The target is a DUF6916 domain-containing protein from Sphingomonas.

Target sequence: MTELLTSAMFTPHIGSAFSVRMHEYEDVLTLVEVGDLPHGLPSEAREPFTLLFKGASTSILFDQQILALEHPVLGVTEIMLTPCGRDSGGGCFHYEAVFN

Starting nanobody, numbered sequentially along the chain: QVKLEESGGGLVQAGGSLRLSCAASERTFSTYTMAWFRQAPGAEREFVAVISWSGDRIYYADSVKGRFTISRDNAKVTVYLQMNNLKREDTAVYFCAVATKELKVIAEDTFDYWGQGTQVTVSS

Structure prediction before any mutation:
Amino acid sequence: MTELLTSAMFTPHIGSAFSVRMHEYEDVLTLVEVGDLPHGLPSEAREPFTLLFKGASTSILFDQQILALEHPVLGVTEIMLTPCGRDSGGGCFHYEAVFN
Amino acid sequence: QVKLEESGGGLVQAGGSLRLSCAASERTFSTYTMAWFRQAPGAEREFVAVISWSGDRIYYADSVKGRFTISRDNAKVTVYLQMNNLKREDTAVYFCAVATKELKVIAEDTFDYWGQGTQVTVSS
Repeated sequence: MTELLTSAMFTPHIGSAFSVRMHEYEDVLTLVEVGDLPHGLPSEAREPFTLLFKGASTSILFDQQILALEHPVLGVTEIMLTPCGRDSGGGCFHYEAVFN
Repeated sequence: QVKLEESGGGLVQAGGSLRLSCAASERTFSTYTMAWFRQAPGAEREFVAVISWSGDRIYYADSVKGRFTISRDNAKVTVYLQMNNLKREDTAVYFCAVATKELKVIAEDTFDYWGQGTQVTVSS
């Protein structure tokens, strides 16, 4: 049975690390933000939300794709991640997931 | 075999600007990813910016976003890096790199061709 992902599943894990690997390339993505998207319509379905991750690597960037993220509590979750930018002065990368 | 030639480096005061160029010797690329990397003394080479063949996917390291702009001219097989509001931490040798196919992972070892590098030095 496939679970429907919700923002409530991730909110307790803000600040925690998710592991990602694609072949020999790996990074650790810290969940830095869970954002609920505003809506003006009633809905019985999952509320839209976003996840923002900060990667640890300064040398490996995953282009937009579905990635398997491993978390000690949540297990493995396959999430569409898109590189995005932030104003911070770090040399690492940020990724956004959008769930509608 | 493709050769890449960077130009436009030099000495600049903090807050200043430089424009780097990197021209490829061959016009046989059809779906290439082009990127800039940099390496400060004693540091590992790090990613700066990447641009897809079509120009519709552009990514920047957080440390340069809003200050650096990557662009390309496919007819000239040339990639550019406009660097504004330069800071001392931007001092490095800058390398252009080209991949011969579309990449799902952008990392140093996923690029097939590299330039020799051009020095950028930012003084106070």

All structures and outcomes here are computed, and none has been checked by experiment.

The first variant, Y59S+T110S, was predicted to be harmful. In the template (the best design so far), CDR2 residue Y59 lay against target L61, D63 and P83 and hydrogen-bonded to D63, while T110 in CDR3 touched target Y25. The variant could not be placed reliably, perhaps because serine lacks tyrosine's reach and packing surface.

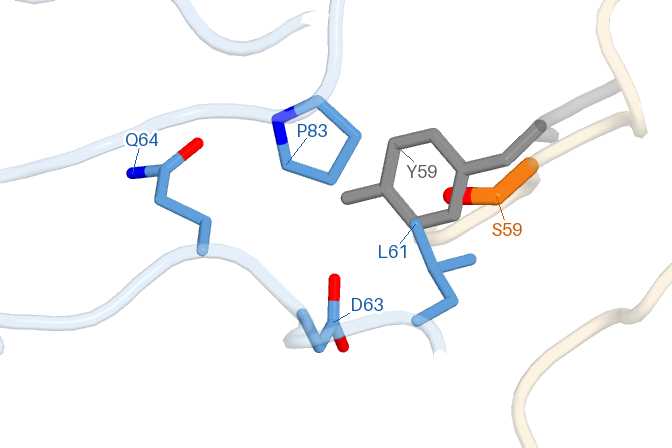
Y59S near target L61, D63 and P83, with the old side chain gray, the new one orange and target residues blue. Dashes in these pictures mark polar contacts in a single prediction; the text counts only contacts that most of the models share.

With V105L+I106K+D109F in CDR3, predicted affinity fell sharply. Binder V105 had rested on target M22, Y25 and F62, I106 had paired backbones with target L61, and D109 had hydrogen-bonded to target Y25. No dependable pose emerged. Putting a lysine charge against the nonpolar target L61 was one plausible cost.

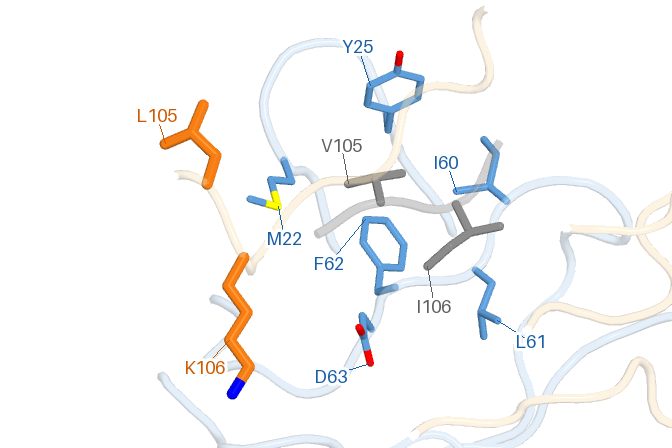
I106K and V105L, overlaid on the template's pose, near target M22, Y25, L61 and F62.

V50A+R57Y+A107F was strongly disfavored by the calculation. It removed the salt bridge between CDR2 residue R57 and target D63, shrank V50 beside target L61, and put a ring where A107 had met target Y25 and I60. The pose was uncertain, so lost charge and crowding were only possible explanations.

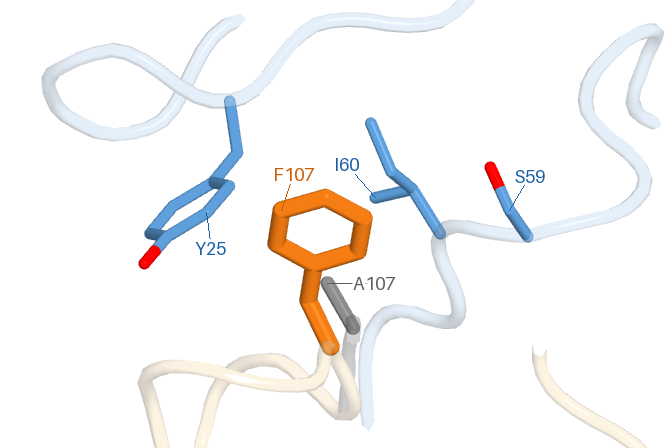
A107F beside target Y25, S59 and I60.

R57W+Y59R lowered predicted affinity. Both original residues had bonded to target D63. The variant still offered an arginine nearby but found no convincing pose, suggesting that the charge and the aromatic ring could not simply trade places.

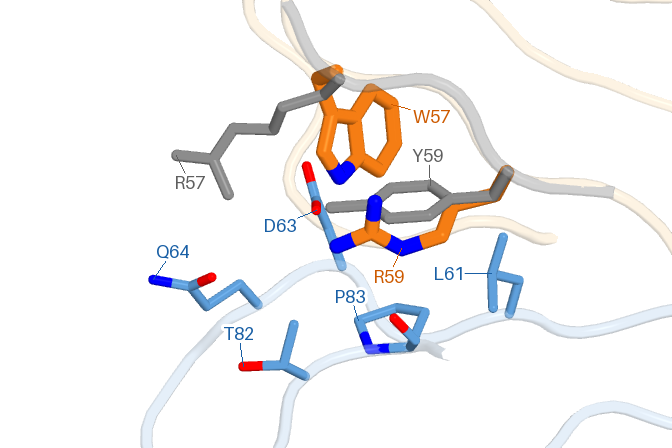
Y59R and R57W, overlaid on the template's pose, near target L61, D63 and P83.

W53S+L103N+A107T was predicted to be helpful and became the template. Binder T107 kept alanine's contact with target Y25, gave up I60, and hydrogen-bonded to the backbone of target S59, as a small hydroxyl-bearing residue can. Neither S53 nor N103 held a steady contact. Binder K104 gained a bond to the target Q64 backbone but eased off M22, and binder D109 lost its bond and packing with target Y25. The new hydrogen bonds may explain the gain, though no mutation was isolated.

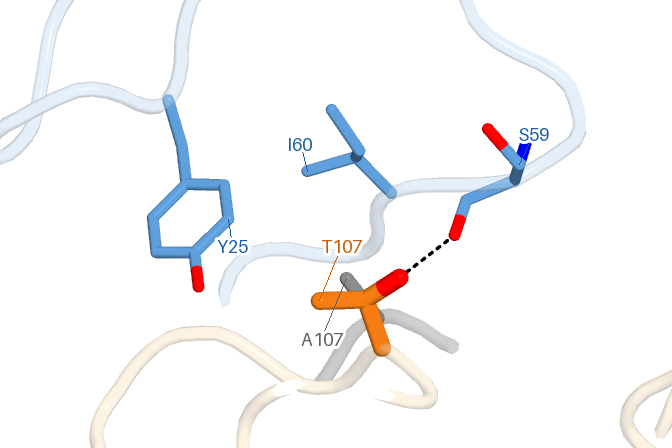
A107T with target Y25, S59 and I60.

Predicted affinity rose greatly with V50W+D109G, and both were carried into the template. In CDR2, W50 reached target D63, where valine had made no steady contact. Binder G109 made none, but it removed an acid that had started near target E24. Binder Y59 also gained a bond to the target Q64 backbone, and framework D62 now touched target R86 and bonded to its backbone. Fuller packing, less charge repulsion or a more flexible CDR3 could each have contributed.

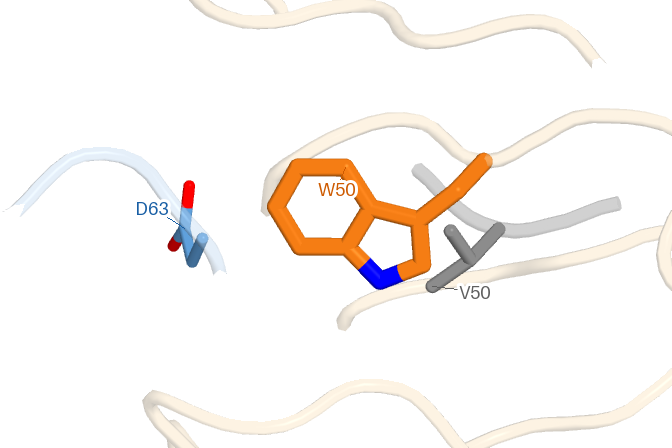
V50W next to target D63.

The calculation strongly disfavored R57S+Y59Q+E102K. Binder E102 had no steady contact to lose, but the other mutations removed the salt bridge to target D63 and the ring lying on target L61 and P83. No reliable pose remained, and the smaller polar residues probably could not fill those roles.

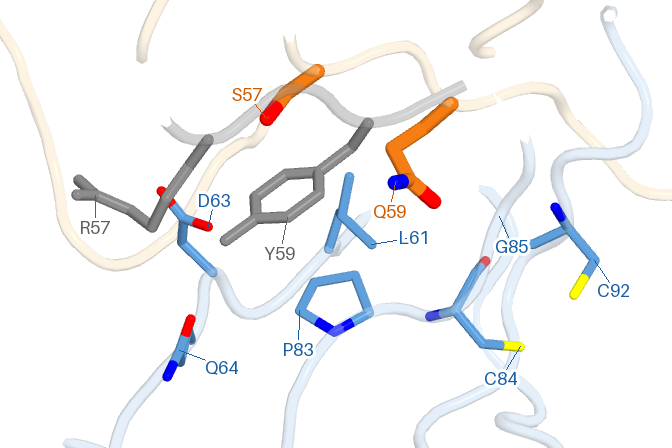
Y59Q and R57S near target L61, D63, Q64 and P83.

N103H+V105W was predicted to be very harmful. Binder H103 only grazed target D63, as asparagine had. Binder W105 kept target Y25 but traded F62 for M22, suggesting that a large ring could not settle where valine did.

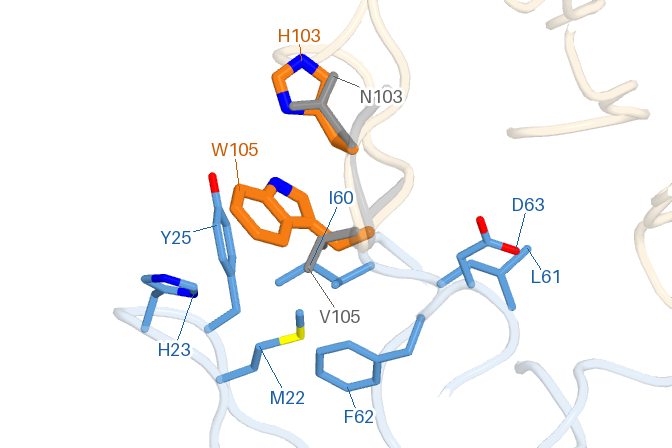
V105W and N103H near target M22, Y25, F62 and D63.

V105F+T110L brought a steep fall in predicted affinity and no trustworthy pose. Binder T110 had only brushed target Y25, whereas V105 sat against Y25 and F62. Excess bulk at binder position 105 was therefore the likelier cause.

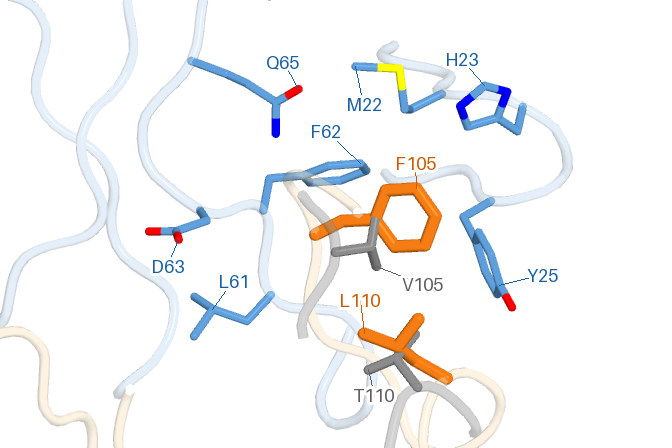
V105F and T110L near target M22, Y25 and F62.

Y59A+N103F+K104V was heavily disfavored by the calculation, with no settled pose. Binder N103 had been marginal, but K104 had lain against target M22 and Q65 and hydrogen-bonded along target D63, Q64 and Q65. Valine has the same backbone groups without lysine's reach, and alanine stripped away the binder's Y59 ring as well.

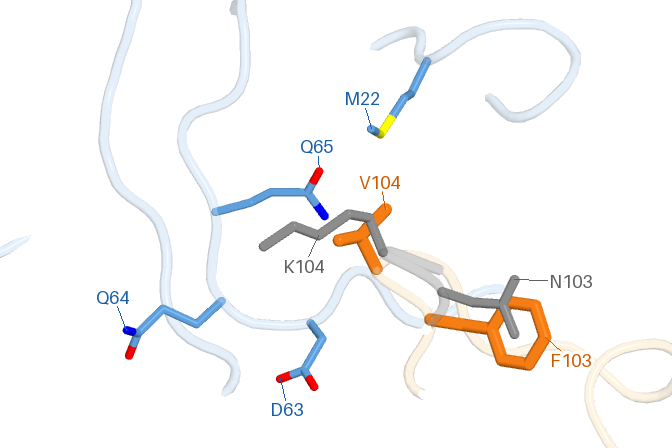
K104V and N103F near target M22, D63, Q64 and Q65.

For R57L+I106V+T107A, predicted affinity dropped markedly. Binder L57 lost touch with the target, and V106 kept its backbone pairing with target L61 but no longer reached D63. Binder A107 exchanged the bond to target S59 for packing on Y25 and I60, and T110 settled on Y25 too. Binder Y59 and D62 lost their bonds to target Q64 and R86. The added packing apparently could not replace these polar contacts.

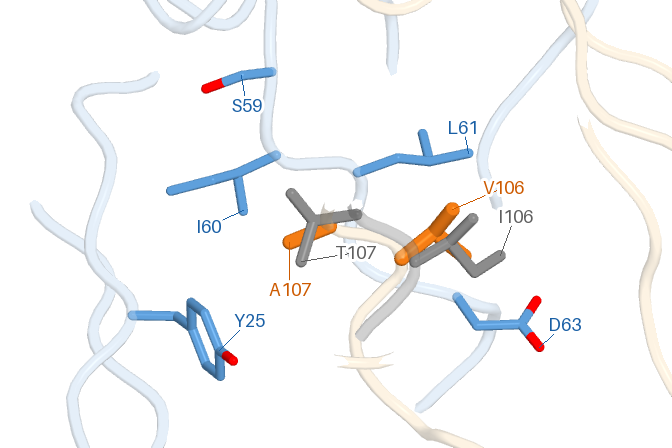
I106V and T107A with target Y25, S59, I60, L61 and D63.

E102V+K104H was predicted to do substantial harm, and its pose was unresolved. Since binder E102 had no steady partner, suspicion fell on H104, which is shorter than lysine, mostly uncharged and perhaps unable to span target M22 and Q65.

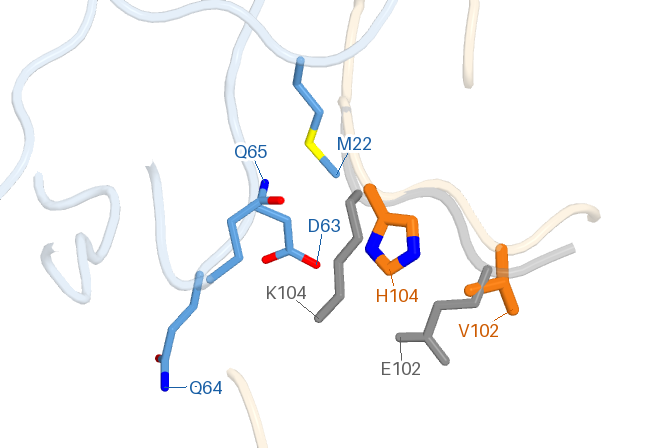
K104H and E102V near target M22, D63, Q64 and Q65.

Y59R+K104R was strongly disfavored in the calculation. Binder R59 formed a salt bridge with target D63 and kept L61 and P83, but lost the bond to Q64. Binder R104 retained its hydrogen bonds while packing on target D63 instead of M22 and Q65. The pose shifted, and the framework lost packing on target G85, R86 and G89. Extra charge pairing seemed a poor exchange for the original fit.

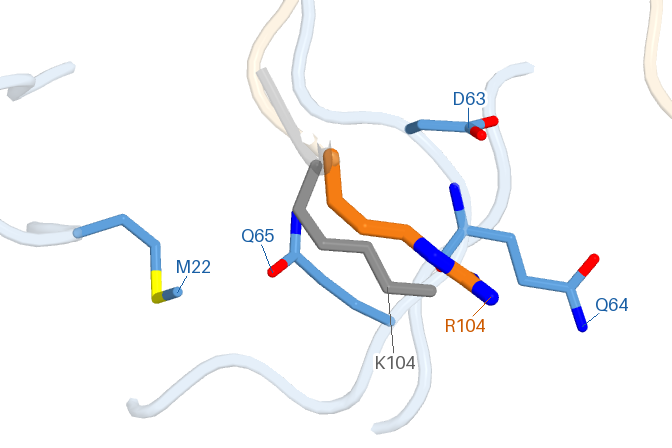
K104R with target M22, D63, Q64 and Q65.

Predicted affinity fell a long way with Y59M+T107Y. Binder M59 touched target L61, P83, C92 and F93 but had no hydroxyl for D63 or Q64. Binder Y107 traded the bond to target S59 for a bond to Y25 and packing on Y25 and I60. In the shifted pose, binder W50 met target L61 and R57 met target T82, while framework F47 and D62 left target L61 and R86. The new contacts may have come at the expense of a better alignment.

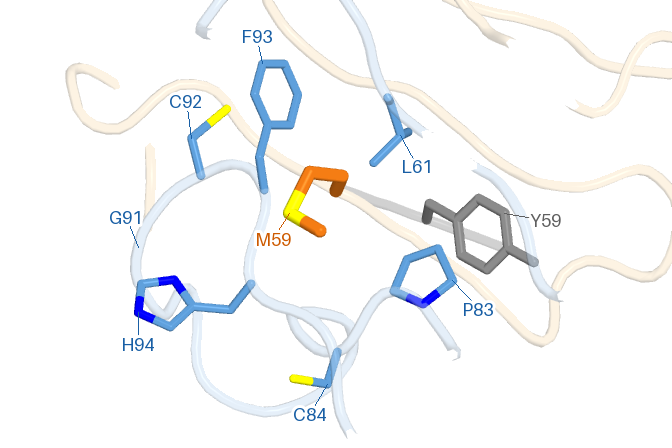
Y59M near target L61, P83, C92 and F93.

Y59D+V105F was predicted to be highly damaging and gave no credible pose. It put an acid where binder Y59 had bonded to the acidic target D63, inviting repulsion, and again enlarged the valine facing target Y25 and F62.

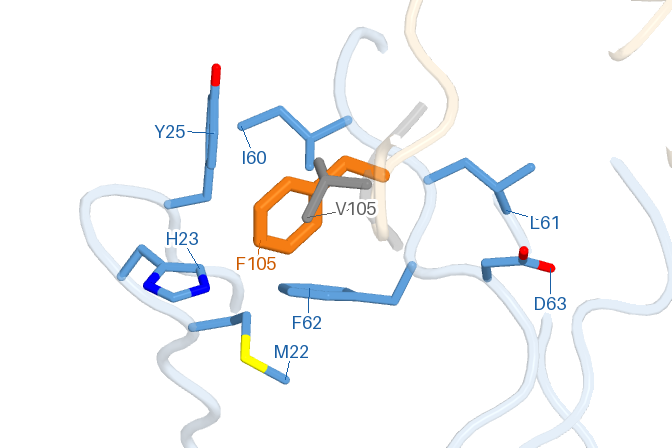
V105F near target M22, Y25 and F62.

The calculation weighed heavily against Y59W+T107I+T110N. Binder W59 kept most of tyrosine's contacts and added target T82, but missed the Q64 backbone. Binder I107 touched target I60 instead of bonding to S59, and N110 bonded to target Y25. The lost bonds to the target backbone may have mattered, though such modest changes did not fully explain so large a drop.

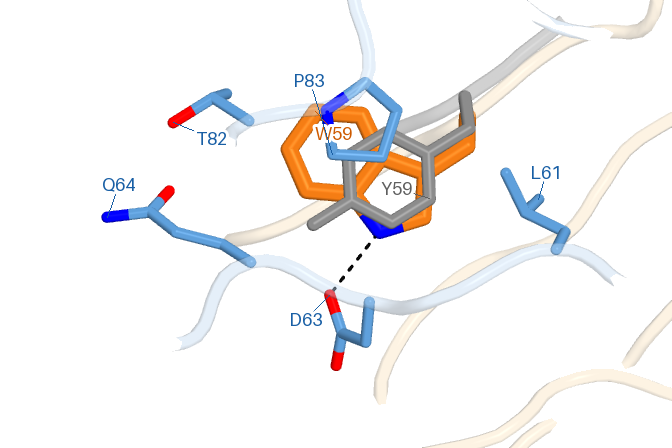
Y59W with target L61, D63, Q64, T82 and P83.

R57N+K104N+V105W sharply reduced predicted affinity, leaving the pose undetermined. Asparagine offered neither the charge that binder R57 brought to target D63 nor the length that K104 laid along target M22 and Q65. Tryptophan may also have crowded target Y25 and F62.

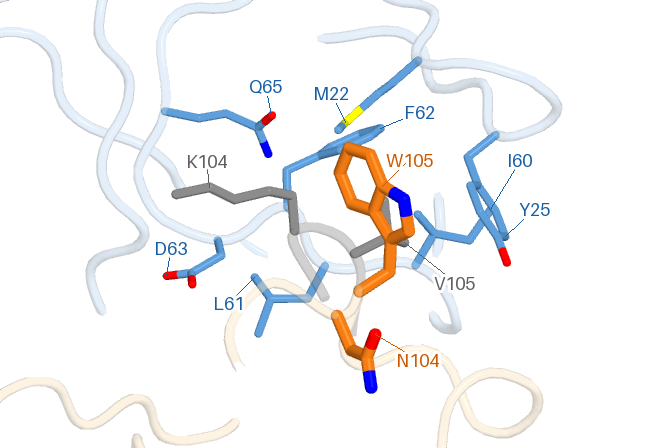
V105W and K104N, overlaid on the template's pose, near target M22, Y25, F62 and Q65.

W50A+T110Y was predicted to be severely harmful, and the binder could not be positioned with confidence. Alanine removed the ring resting on target D63, while tyrosine added bulk near target Y25. This was consistent with a useful role for binder W50 but did not isolate it.

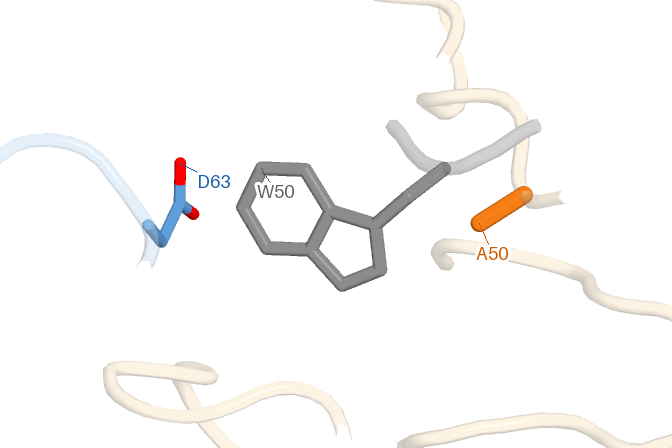
W50A beside target D63.

With W50Y+R57Y, predicted affinity fell steeply and no stable placement emerged. Both original residues had pressed on target D63. Tyrosine kept a ring at binder position 50, but nothing replaced the charge of R57, a likely part of the loss.

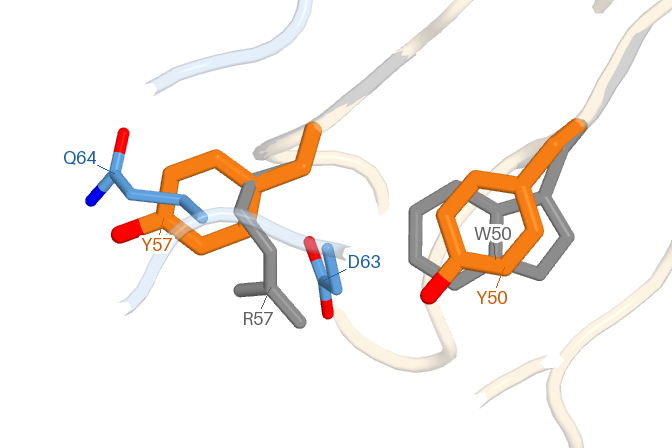
R57Y and W50Y, overlaid on the template's pose, near target D63 and Q64.

The best design overall was the starting nanobody with V50W+W53S+L103N+A107T+D109G. The calculation favored it by a wide margin over the start, although confidence in its interface was only moderate.

Final sequence: QVKLEESGGGLVQAGGSLRLSCAASERTFSTYTMAWFRQAPGAEREFVAWISSSGDRIYYADSVKGRFTISRDNAKVTVYLQMNNLKREDTAVYFCAVATKENKVITEGTFDYWGQGTQVTVSS

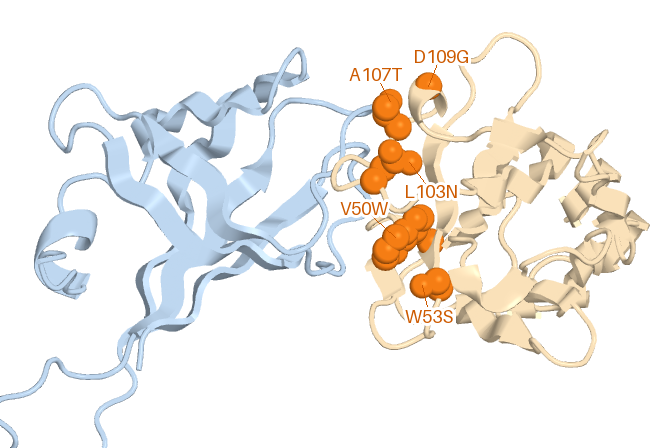
The whole final complex, with the target pale blue, the binder pale orange and side chains that differ from the start as orange spheres.

The predictions favored a binder that surrounded target D63, with a positive charge at position 57, a tyrosine at 59 to hydrogen-bond and cover target L61 and P83, and a tryptophan at 50. In CDR3 they favored backbone pairing with target L61 and D63, a long lysine at 104 along target M22 and Q65, a compact valine at 105 against target Y25 and F62, isoleucine at 106, and a small hydroxyl at 107 for the target S59 backbone. Glycine at 109 accompanied the largest gain. The framework also carried part of the modelled interface, with F47 on target L61 and F93, and D62, S63 and K65 along the target loop from G85 to G89.

The calculation disfavored every variant that replaced binder R57, Y59 or K104, enlarged V105, or put a bulky residue at 107. Because mutations always came in groups, these preferences remain inferences, but they argue against adding bulk or charge at the cost of hydrogen bonds to the target backbone.